Designing a nanobody against a reverse transcriptase-like protein from Chloroflexota

The target here is a reverse transcriptase-like protein from Chloroflexota, a phylum of bacteria. The sequence used may be only one domain of it. The binder is a nanobody, a small single-domain antibody fragment that usually grips its target through three loops, CDR1, CDR2 and CDR3. Every structure and every effect on binding described here is computed, and none has been tested in the laboratory.

Target sequence: MSPEGRPIIRLLFDGGSRGNPGPGYGTYRVDFPEGNFFYDYLDFDRRMTSNEAEYQTLLTGLDTLLSLLQRTGKDPRDYKLEVLGDSALVLSQVSGAWKARNPRMRRLRDEVRERLSQFGEYELVQVPRSLSVRYLGH

Starting nanobody: QVQLQESGGGLVQAGGSLRLSCAASGSILSSDFLGWYRQAPGKQREFVAISITSIIMSAGSVKGRFTISRDNAKNTVYLQMNSLEPEDTAVYYCNVGRITRDYWGQGTQVTVSA

Modelled complex:
């Protein structure tokens, strides 16, 4: 429960590439306040930088979560979303603490911001890689 | 490009069971939402059960009684309906959902008599 009384959904993401650039991959996990959760492994099957893979992993998790809420008759405005990841670049560009000068990064940042804005509240939380490994099984 | 055909509906007594099938033509992706919805006369269509990746969720009114499943080899989605009640009477629809587009079957009638 957030301070404003909204139940909290947590999304943890971690993306990467084999080479930089190289084939992209990622894992995300969504935990609901009721205790159930889901996760997915992503193979983007194309070359991307590791930062692009981080962004795409987060965006895919957000789109899947938003679609699940809609399909089960729930409103994202009723929730606070906590987004957790070990990517300082992604979290700082999305928050506005860092500029996204690359047009591809700027587009991805704007797409992520648009999805986040659909929730009643959101918070971006940088977490140690050890927590990502524990929750996502790297 | 996906076509869906439901089957397995019919008349059943309260307390009985039915299994609905939804045969898909075309590719169902691992990322697709697979769902069952229902619409009773005079009511809006409502969520019954959904499957995505590693999760299955059901509406509160059918929790513990209805289970969604899939057979990837047969490209078929199922809804196992147990302990049926007269309020479960509705047309049941199969759904394959993607972010930008949904595919729907034509529906199958389930009627539960007291």
């Amino acid at each position: 429960m957030s301070p404003e009384g909204r139940p909290i959904i947590r999304l943890l993401f971690d993306g990467g590439s084999r080479g930089n650039p190289g084939p992209g991959y990622g894992t995300y996990r969504v935990d609901f306040p009721e205790g159930n959760f889901f996760y997915d492994y992503l193979d983007f099957d194309r070359r991307m930088t590791s930062n692009e893979a981080e962004y795409q992993t987060l965006l895919t998790g957000l789109d899947t979560l938003l679609s699940l809420l809609q399909r089960t008759g729930k409103d994202p405005r009723d929730y606070k979303l906590e987004v957790l990841g070990d990517s300082a670049l992604v979290l700082s560009q999305v928050s506005g603490a860092w500029k996204a000068r690359n047009p591809r990064m700027r587009r991805l940042r704007d797409e992520v911001r648009e999805r986040l804005s659909q929730f009643g509240e959101y918070e971006l939380v940088q977490v140690p890689r050890s927590l990502s490994v524990r929750y996502l099984g790297h | 490009q996906v076509q869906l055909q439901e089957s397995g509906g019919g008349l059943v007594q309260a307390g009985g069971s039915l299994r609905l099938s939804c045969a898909a033509s075309g590719s169902i992706l691992s990322s697709d939402f697979l769902g069952w919805y229902r619409q009773a006369p005079g009511k809006q269509r409502e969520f019954v059960a959904i499957s995505i990746t590693s999760i299955i969720m059901s509406a509160g009114s059918v929790k513990g009684r209805f289970t969604i499943s899939r057979d990837n080899a047969k490209n078929t989605v199922y809804l196992q309906m147990n302990s049926l009640e007269p309020e479960d009477t509705a047309v049941y629809y199969c759904n394959v959902g993607r972010i930008t587009r949904d595919y729907w079957g034509q529906g199958t009638q389930v009627t539960v008599s007291a």

Residues are numbered sequentially along each chain as shown, so the nanobody numbers don't follow an antibody numbering scheme.

The site on the target has two parts. One is a helix face with Thr64, Ser67, Leu68, Arg71 and Thr72. The other is a set of strands with Phe32, Asn36, Phe37, Phe38, Tyr39, Asp40 and Tyr41. The site therefore offers greasy surface, a positive charge at Arg71 and a negative one at Asp40.

In the starting model, the nanobody's Phe33 (CDR1) lies against the helix, and Ile50 (CDR2) touches Leu68 and Arg71. Ile55 (CDR2) meets Phe32 and Phe38, while Thr53 (CDR2) hydrogen-bonds to the backbone of Tyr39 and touches Asp40. Arg71 is held by a salt bridge from Asp102 and a hydrogen bond from Asn95, both in CDR3, and the framework residue Tyr37 hydrogen-bonds to its backbone. This is the first baseline. Each design below changes the current baseline, which is replaced only when the predicted effect is positive.

The first design combines Ile50Leu in CDR2 with Arg98Ser in CDR3. The predicted effect is strongly negative, and the baseline stays. Ile50 had touched Leu68 and Arg71, and the backbone of Arg98 had hydrogen-bonded to Arg71. With both substitutions, the model no longer places these residues reliably, so the contacts can't say which one is at fault.

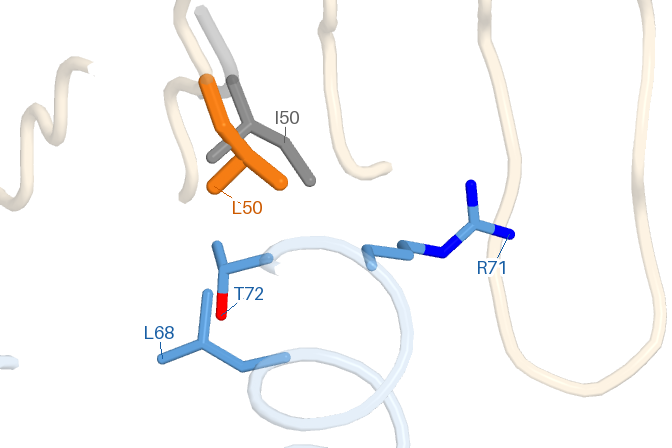
Close-up of Ile50Leu, with target residues Leu68, Arg71 and Thr72; the old side chain is gray, the new one orange and the target blue. Throughout, dashed lines are the polar contacts of just the one model drawn; the text goes by what most predictions agree on, which may be fewer bonds.

The next design makes a single substitution in CDR1, Ser31Lys. Its predicted effect is strongly positive, and it becomes the baseline. Ser31 had no lasting contact with the target. Lys31 forms a salt bridge with Asp40 and hydrogen-bonds to the backbone of Tyr41. The likely reason is charge: a positive side chain now meets a negative one that had no partner.

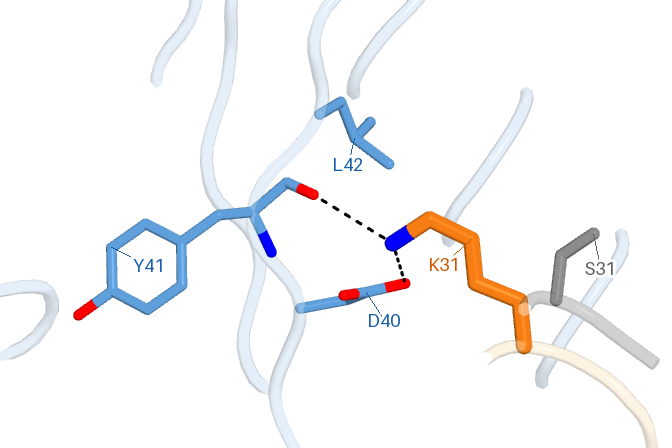
Close-up of Ser31Lys, with target residues Asp40, Tyr41 and Leu42.

Next door in CDR1, Asp32Asn swaps an acid for its neutral, similarly sized counterpart. The predicted effect is negative, so Asp32 stays. Neither residue has a lasting contact with the target. The one recorded change is that Ile52 in CDR2 no longer touches Leu68, and the contacts don't really explain the result.

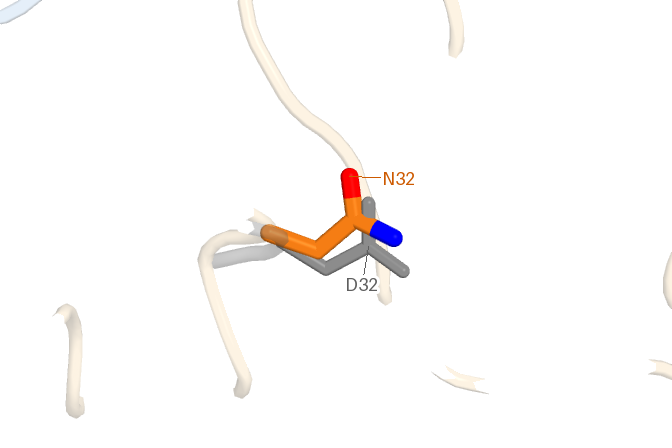
Close-up of Asp32Asn, where no target residue is close enough to be drawn.

Ile55Leu in CDR2 is then paired with Arg101Thr in CDR3. The predicted effect is positive, and both substitutions are carried forward. Ile55 had touched Phe32, Asn36 and Phe38; Leu55 gives up Phe32, gains Phe37 and keeps the other two. Arg101 had no steady contact, and Thr101 only grazes Arg71. Leucine clearly suits this greasy patch, but the gain can't be assigned to either substitution.

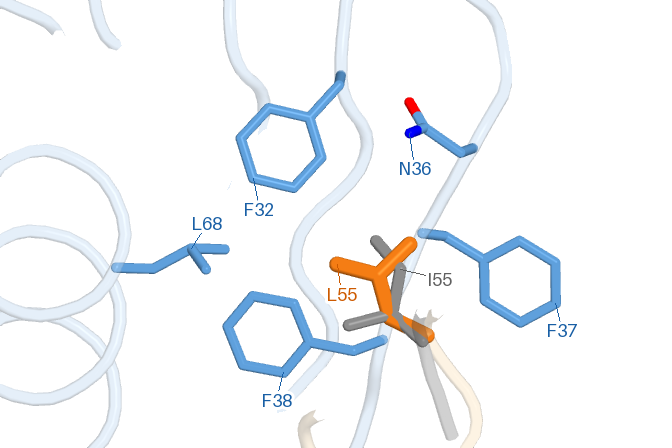
Close-up of Ile55Leu, with target residues Phe32, Asn36, Phe37, Phe38 and Leu68.

Gly97Arg places a long, charged side chain in CDR3, where the glycine lies lightly against Arg71. The predicted effect is strongly negative, and the baseline keeps its glycine. The model can't settle on a position for Arg97. Bulk and a second positive charge beside Arg71 probably both count against it.

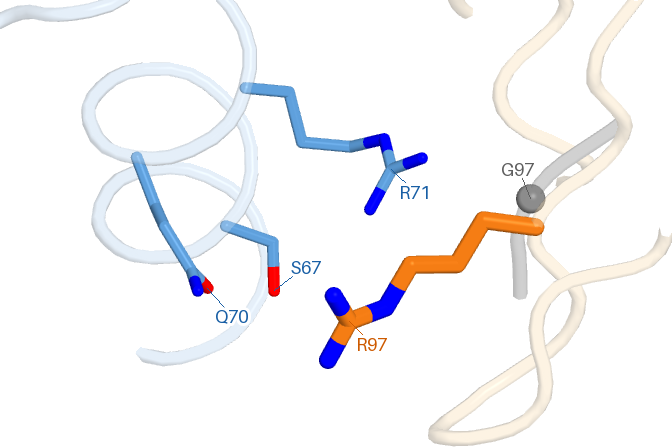
Close-up of Gly97Arg, with target residues Ser67, Gln70 and Arg71.

At the same position, Gly97Pro tries a smaller, uncharged and rigid residue. Again the predicted effect is strongly negative, and the substitution is dropped. Pro97 does gain contact with Arg71, but the hydrogen bonds to Arg71 from Asn95 and from the backbone of Arg98 both disappear. A stiffer loop may be unable to keep them.

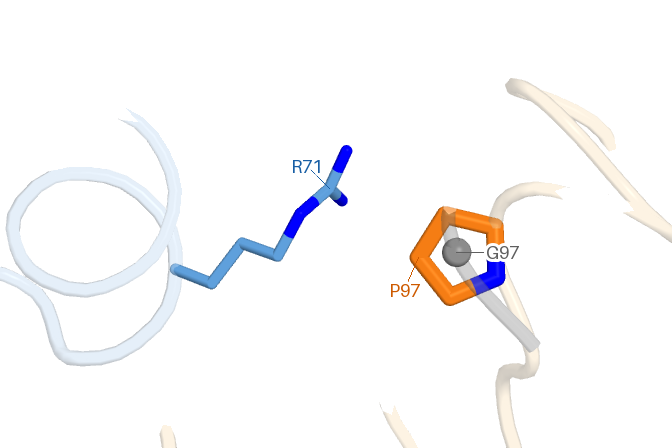
Close-up of Gly97Pro, with target residue Arg71.

Ile50Leu returns, this time with Thr53Asp, also in CDR2. The predicted effect is strongly negative, and neither is kept. Leu50 still touches Leu68 and Arg71 and adds Thr72. Asp53, however, loses Thr53's hydrogen bond to the backbone of Tyr39 and its contact with Asp40, while Lys31 loses its hydrogen bond to Tyr41. An acid near Asp40 is the likelier problem, though the pair doesn't prove it.

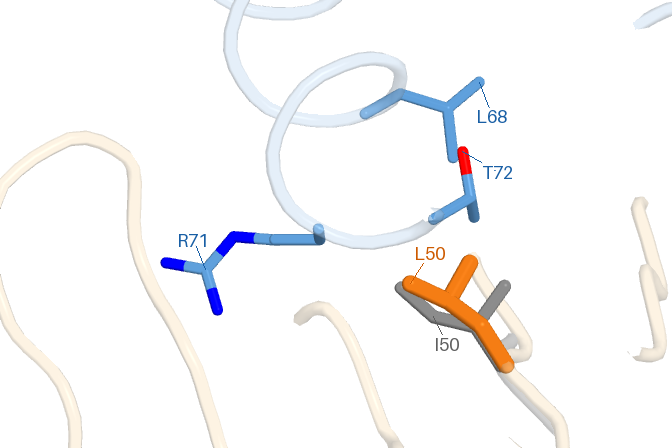
Close-up of Ile50Leu, with target residues Leu68, Arg71 and Thr72.

Two CDR1 substitutions come together next, Lys31Met and Phe33Ile. The predicted effect is strongly negative, and the baseline is unchanged. Met31 can't form the salt bridge with Asp40 and is left with only slight contacts. Ile33 keeps Ser67, Leu68 and Arg71 but loses Thr64. The lost charge pairing is a plausible cause, but the smaller, non-aromatic residue at 33 may contribute too.

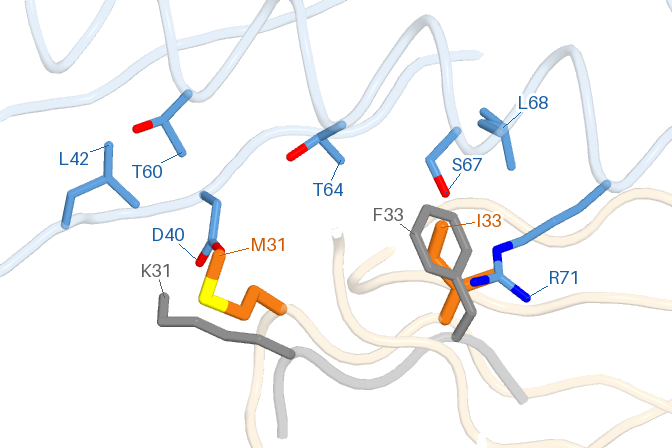
Close-up of Phe33Ile and Lys31Met, with target residues Asp40, Leu42, Thr60, Thr64, Ser67, Leu68 and Arg71.

Thr53Asp is now combined with Leu55Ile, which restores the original residue at 55. The predicted effect is strongly negative, and both are rejected. Asp53 sits close to Asp40, so two negative charges face each other, and Lys31 again loses its hydrogen bond to Tyr41. Ile55 keeps Phe37 and Phe38 but not Asn36. Charge repulsion probably matters, although the change at 55 is not ruled out.

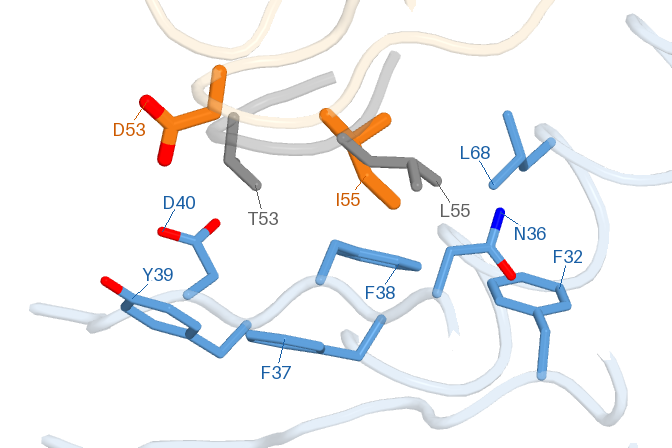
Close-up of Leu55Ile and Thr53Asp, with target residues Phe32, Asn36, Phe37, Phe38, Tyr39, Asp40 and Leu68.

Thr53Arg puts the opposite charge at that position. The predicted effect is neutral, and the baseline remains. Arg53 forms a salt bridge with Asp40 but gives up Thr53's hydrogen bond to Tyr39. Lys31 keeps its salt bridge yet loses other contacts with Asp40 and Tyr41. Two positive residues sharing one acid may explain why nothing is gained.

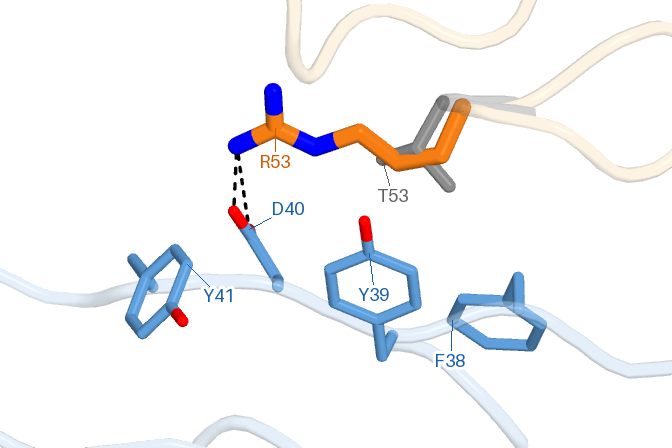
Close-up of Thr53Arg, with target residues Phe38, Tyr39, Asp40 and Tyr41.

Thr53Tyr offers an aromatic ring with a hydroxyl group. Here too the predicted effect is neutral, and threonine stays. Tyr53 touches Phe38 and hydrogen-bonds to Asp40, but the bond to Tyr39 is gone, as is the one from Lys31 to Tyr41. The gains and losses seem to offset each other.

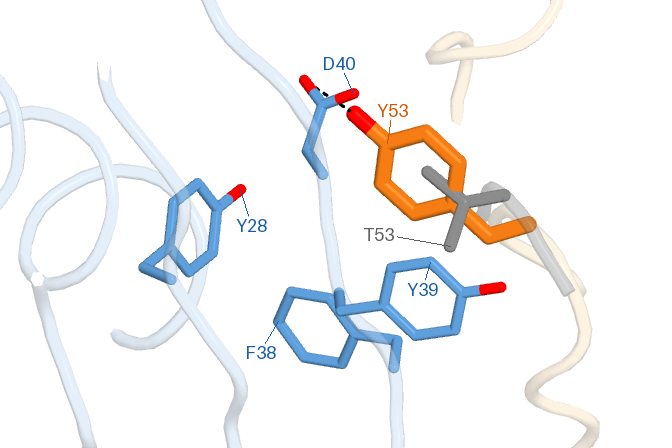
Close-up of Thr53Tyr, with target residues Tyr28, Phe38, Tyr39 and Asp40.

With Thr53Val, the side chain keeps its approximate size but loses its polar group. The predicted effect is essentially nil, so the baseline stands. Val53 trades the hydrogen bond to Tyr39 for contact with Phe38 and still touches Asp40. Greasy contact appears to make up for the lost polar one.

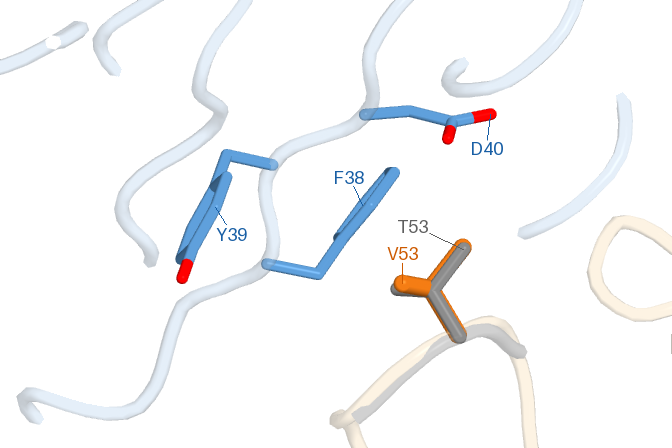
Close-up of Thr53Val, with target residues Phe38, Tyr39 and Asp40.

Leu29Ser in CDR1 is tried with Ile99Val in CDR3. The predicted effect is neutral, and neither is adopted. Position 29 has no steady target contact before or after. Ile99 had touched Asp63, which the shorter Val99 doesn't hold. That contact seems to be worth little, unless the two substitutions cancel out.

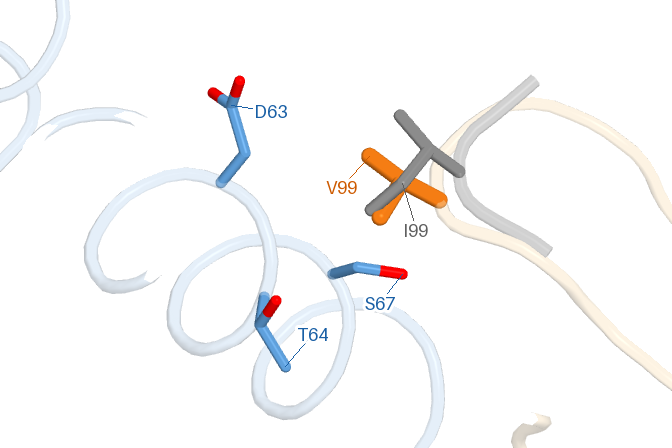
Close-up of Ile99Val, with target residues Asp63, Thr64 and Ser67.

Phe33Thr isolates position 33. The predicted effect is strongly negative, and phenylalanine is retained. Phe33 had covered Thr64, Ser67, Leu68 and Arg71; Thr33 reaches only Arg71. A small polar side chain likely can't replace the broad greasy surface of the ring.

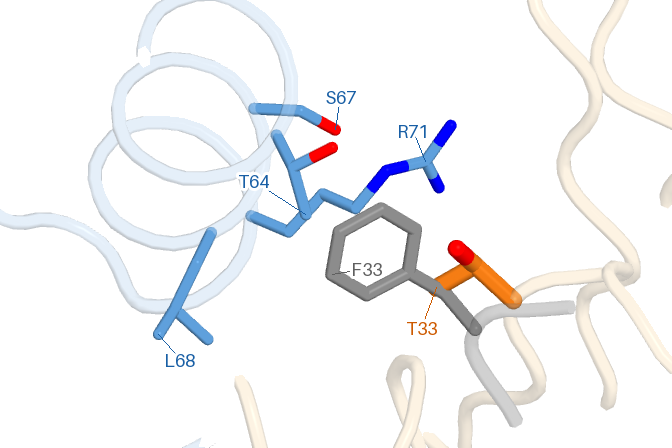
Close-up of Phe33Thr, with target residues Thr64, Ser67, Leu68 and Arg71.

Thr53Leu and Ile99Pro are introduced together. The predicted effect is positive, and the pair enters the baseline. Leu53 touches Phe38 and Asp40 in place of the hydrogen bond to Tyr39, while Ser54 gains one to the backbone of Phe37. Pro99 has no steady contact, and the backbone bond from Arg98 to Arg71 is lost. Greasy contact with Phe38 may help, but the credit can't be divided.

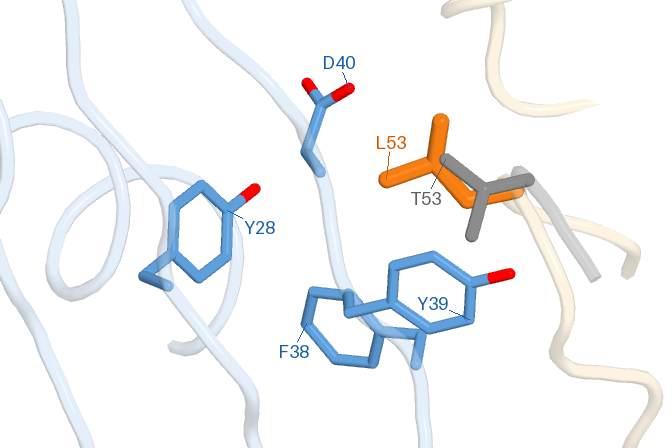
Close-up of Thr53Leu, with target residues Tyr28, Phe38, Tyr39 and Asp40.

Ile50Thr is paired with Gly97Leu. The predicted effect is strongly negative, and the baseline holds. Ile50 had touched Leu68, Arg71 and Thr72, but now neither new residue is placed reliably. A more polar residue at 50 and a bulkier one at 97 are both plausible causes.

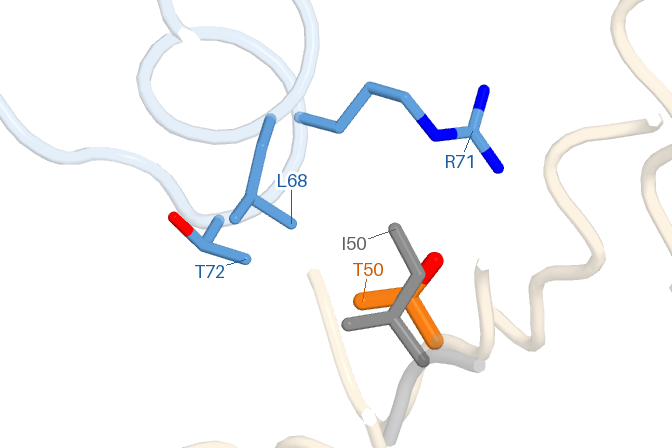
Close-up of Ile50Thr, with target residues Leu68, Arg71 and Thr72.

Ile50Leu is also made alone. The predicted effect is neutral, and isoleucine stays. Leu50 keeps Leu68 and Arg71 and loses only Thr72, which fits an exchange between two greasy residues of equal size.

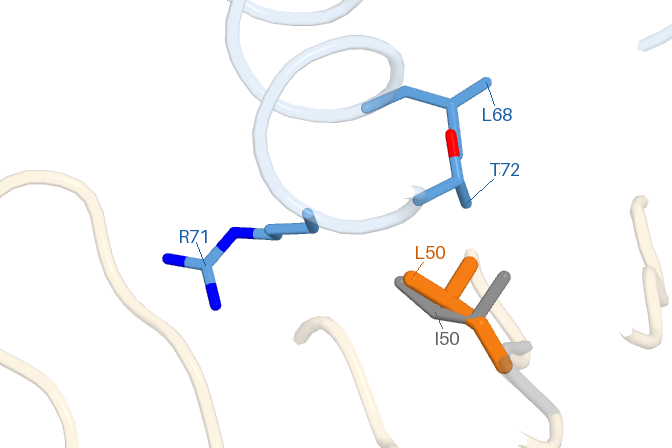
Close-up of Ile50Leu, with target residues Leu68, Arg71 and Thr72.

That completes the series. The best design overall carries Ser31Lys, Thr53Leu, Ile55Leu, Ile99Pro and Arg101Thr, and its predicted improvement over the starting nanobody is large.

Final nanobody: QVQLQESGGGLVQAGGSLRLSCAASGSILSKDFLGWYRQAPGKQREFVAISILSLIMSAGSVKGRFTISRDNAKNTVYLQMNSLEPEDTAVYYCNVGRPTTDYWGQGTQVTVSA

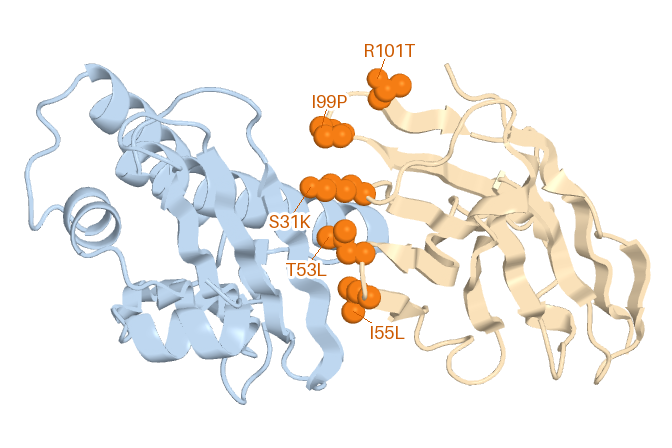
The whole final complex, with the target in pale blue, the binder in pale orange and the side chains that differ from the start as orange spheres.

What does this target want from a binder? The predictions favor a positive side chain facing Asp40, and Lys31 gives the clearest single gain. They also favor a large aromatic residue at 33 against the helix, since threonine alone is costly there and isoleucine fails alongside the loss of Lys31. Position 50 should stay greasy: leucine does as well as isoleucine when tested alone, while threonine appears only in a failed pair.

Near the strands, leucine at 55 fits the patch formed by Asn36, Phe37 and Phe38, though its benefit was never isolated. Position 53 is tolerant, with arginine, tyrosine and valine all matching threonine, and leucine belongs to a successful pair. Aspartate there is best avoided, because both designs that carry it do badly beside Asp40.

In CDR3, glycine at 97 looks hard to replace: arginine and proline each fail alone, and leucine fails in a pair. Position 99 seems more forgiving. Asn95 and Asp102 hold Arg71 in the final model, as does Tyr37 from the framework, but none of the three was varied, so their importance is only inferred. Asp32 is also worth keeping, even though its contacts don't show why.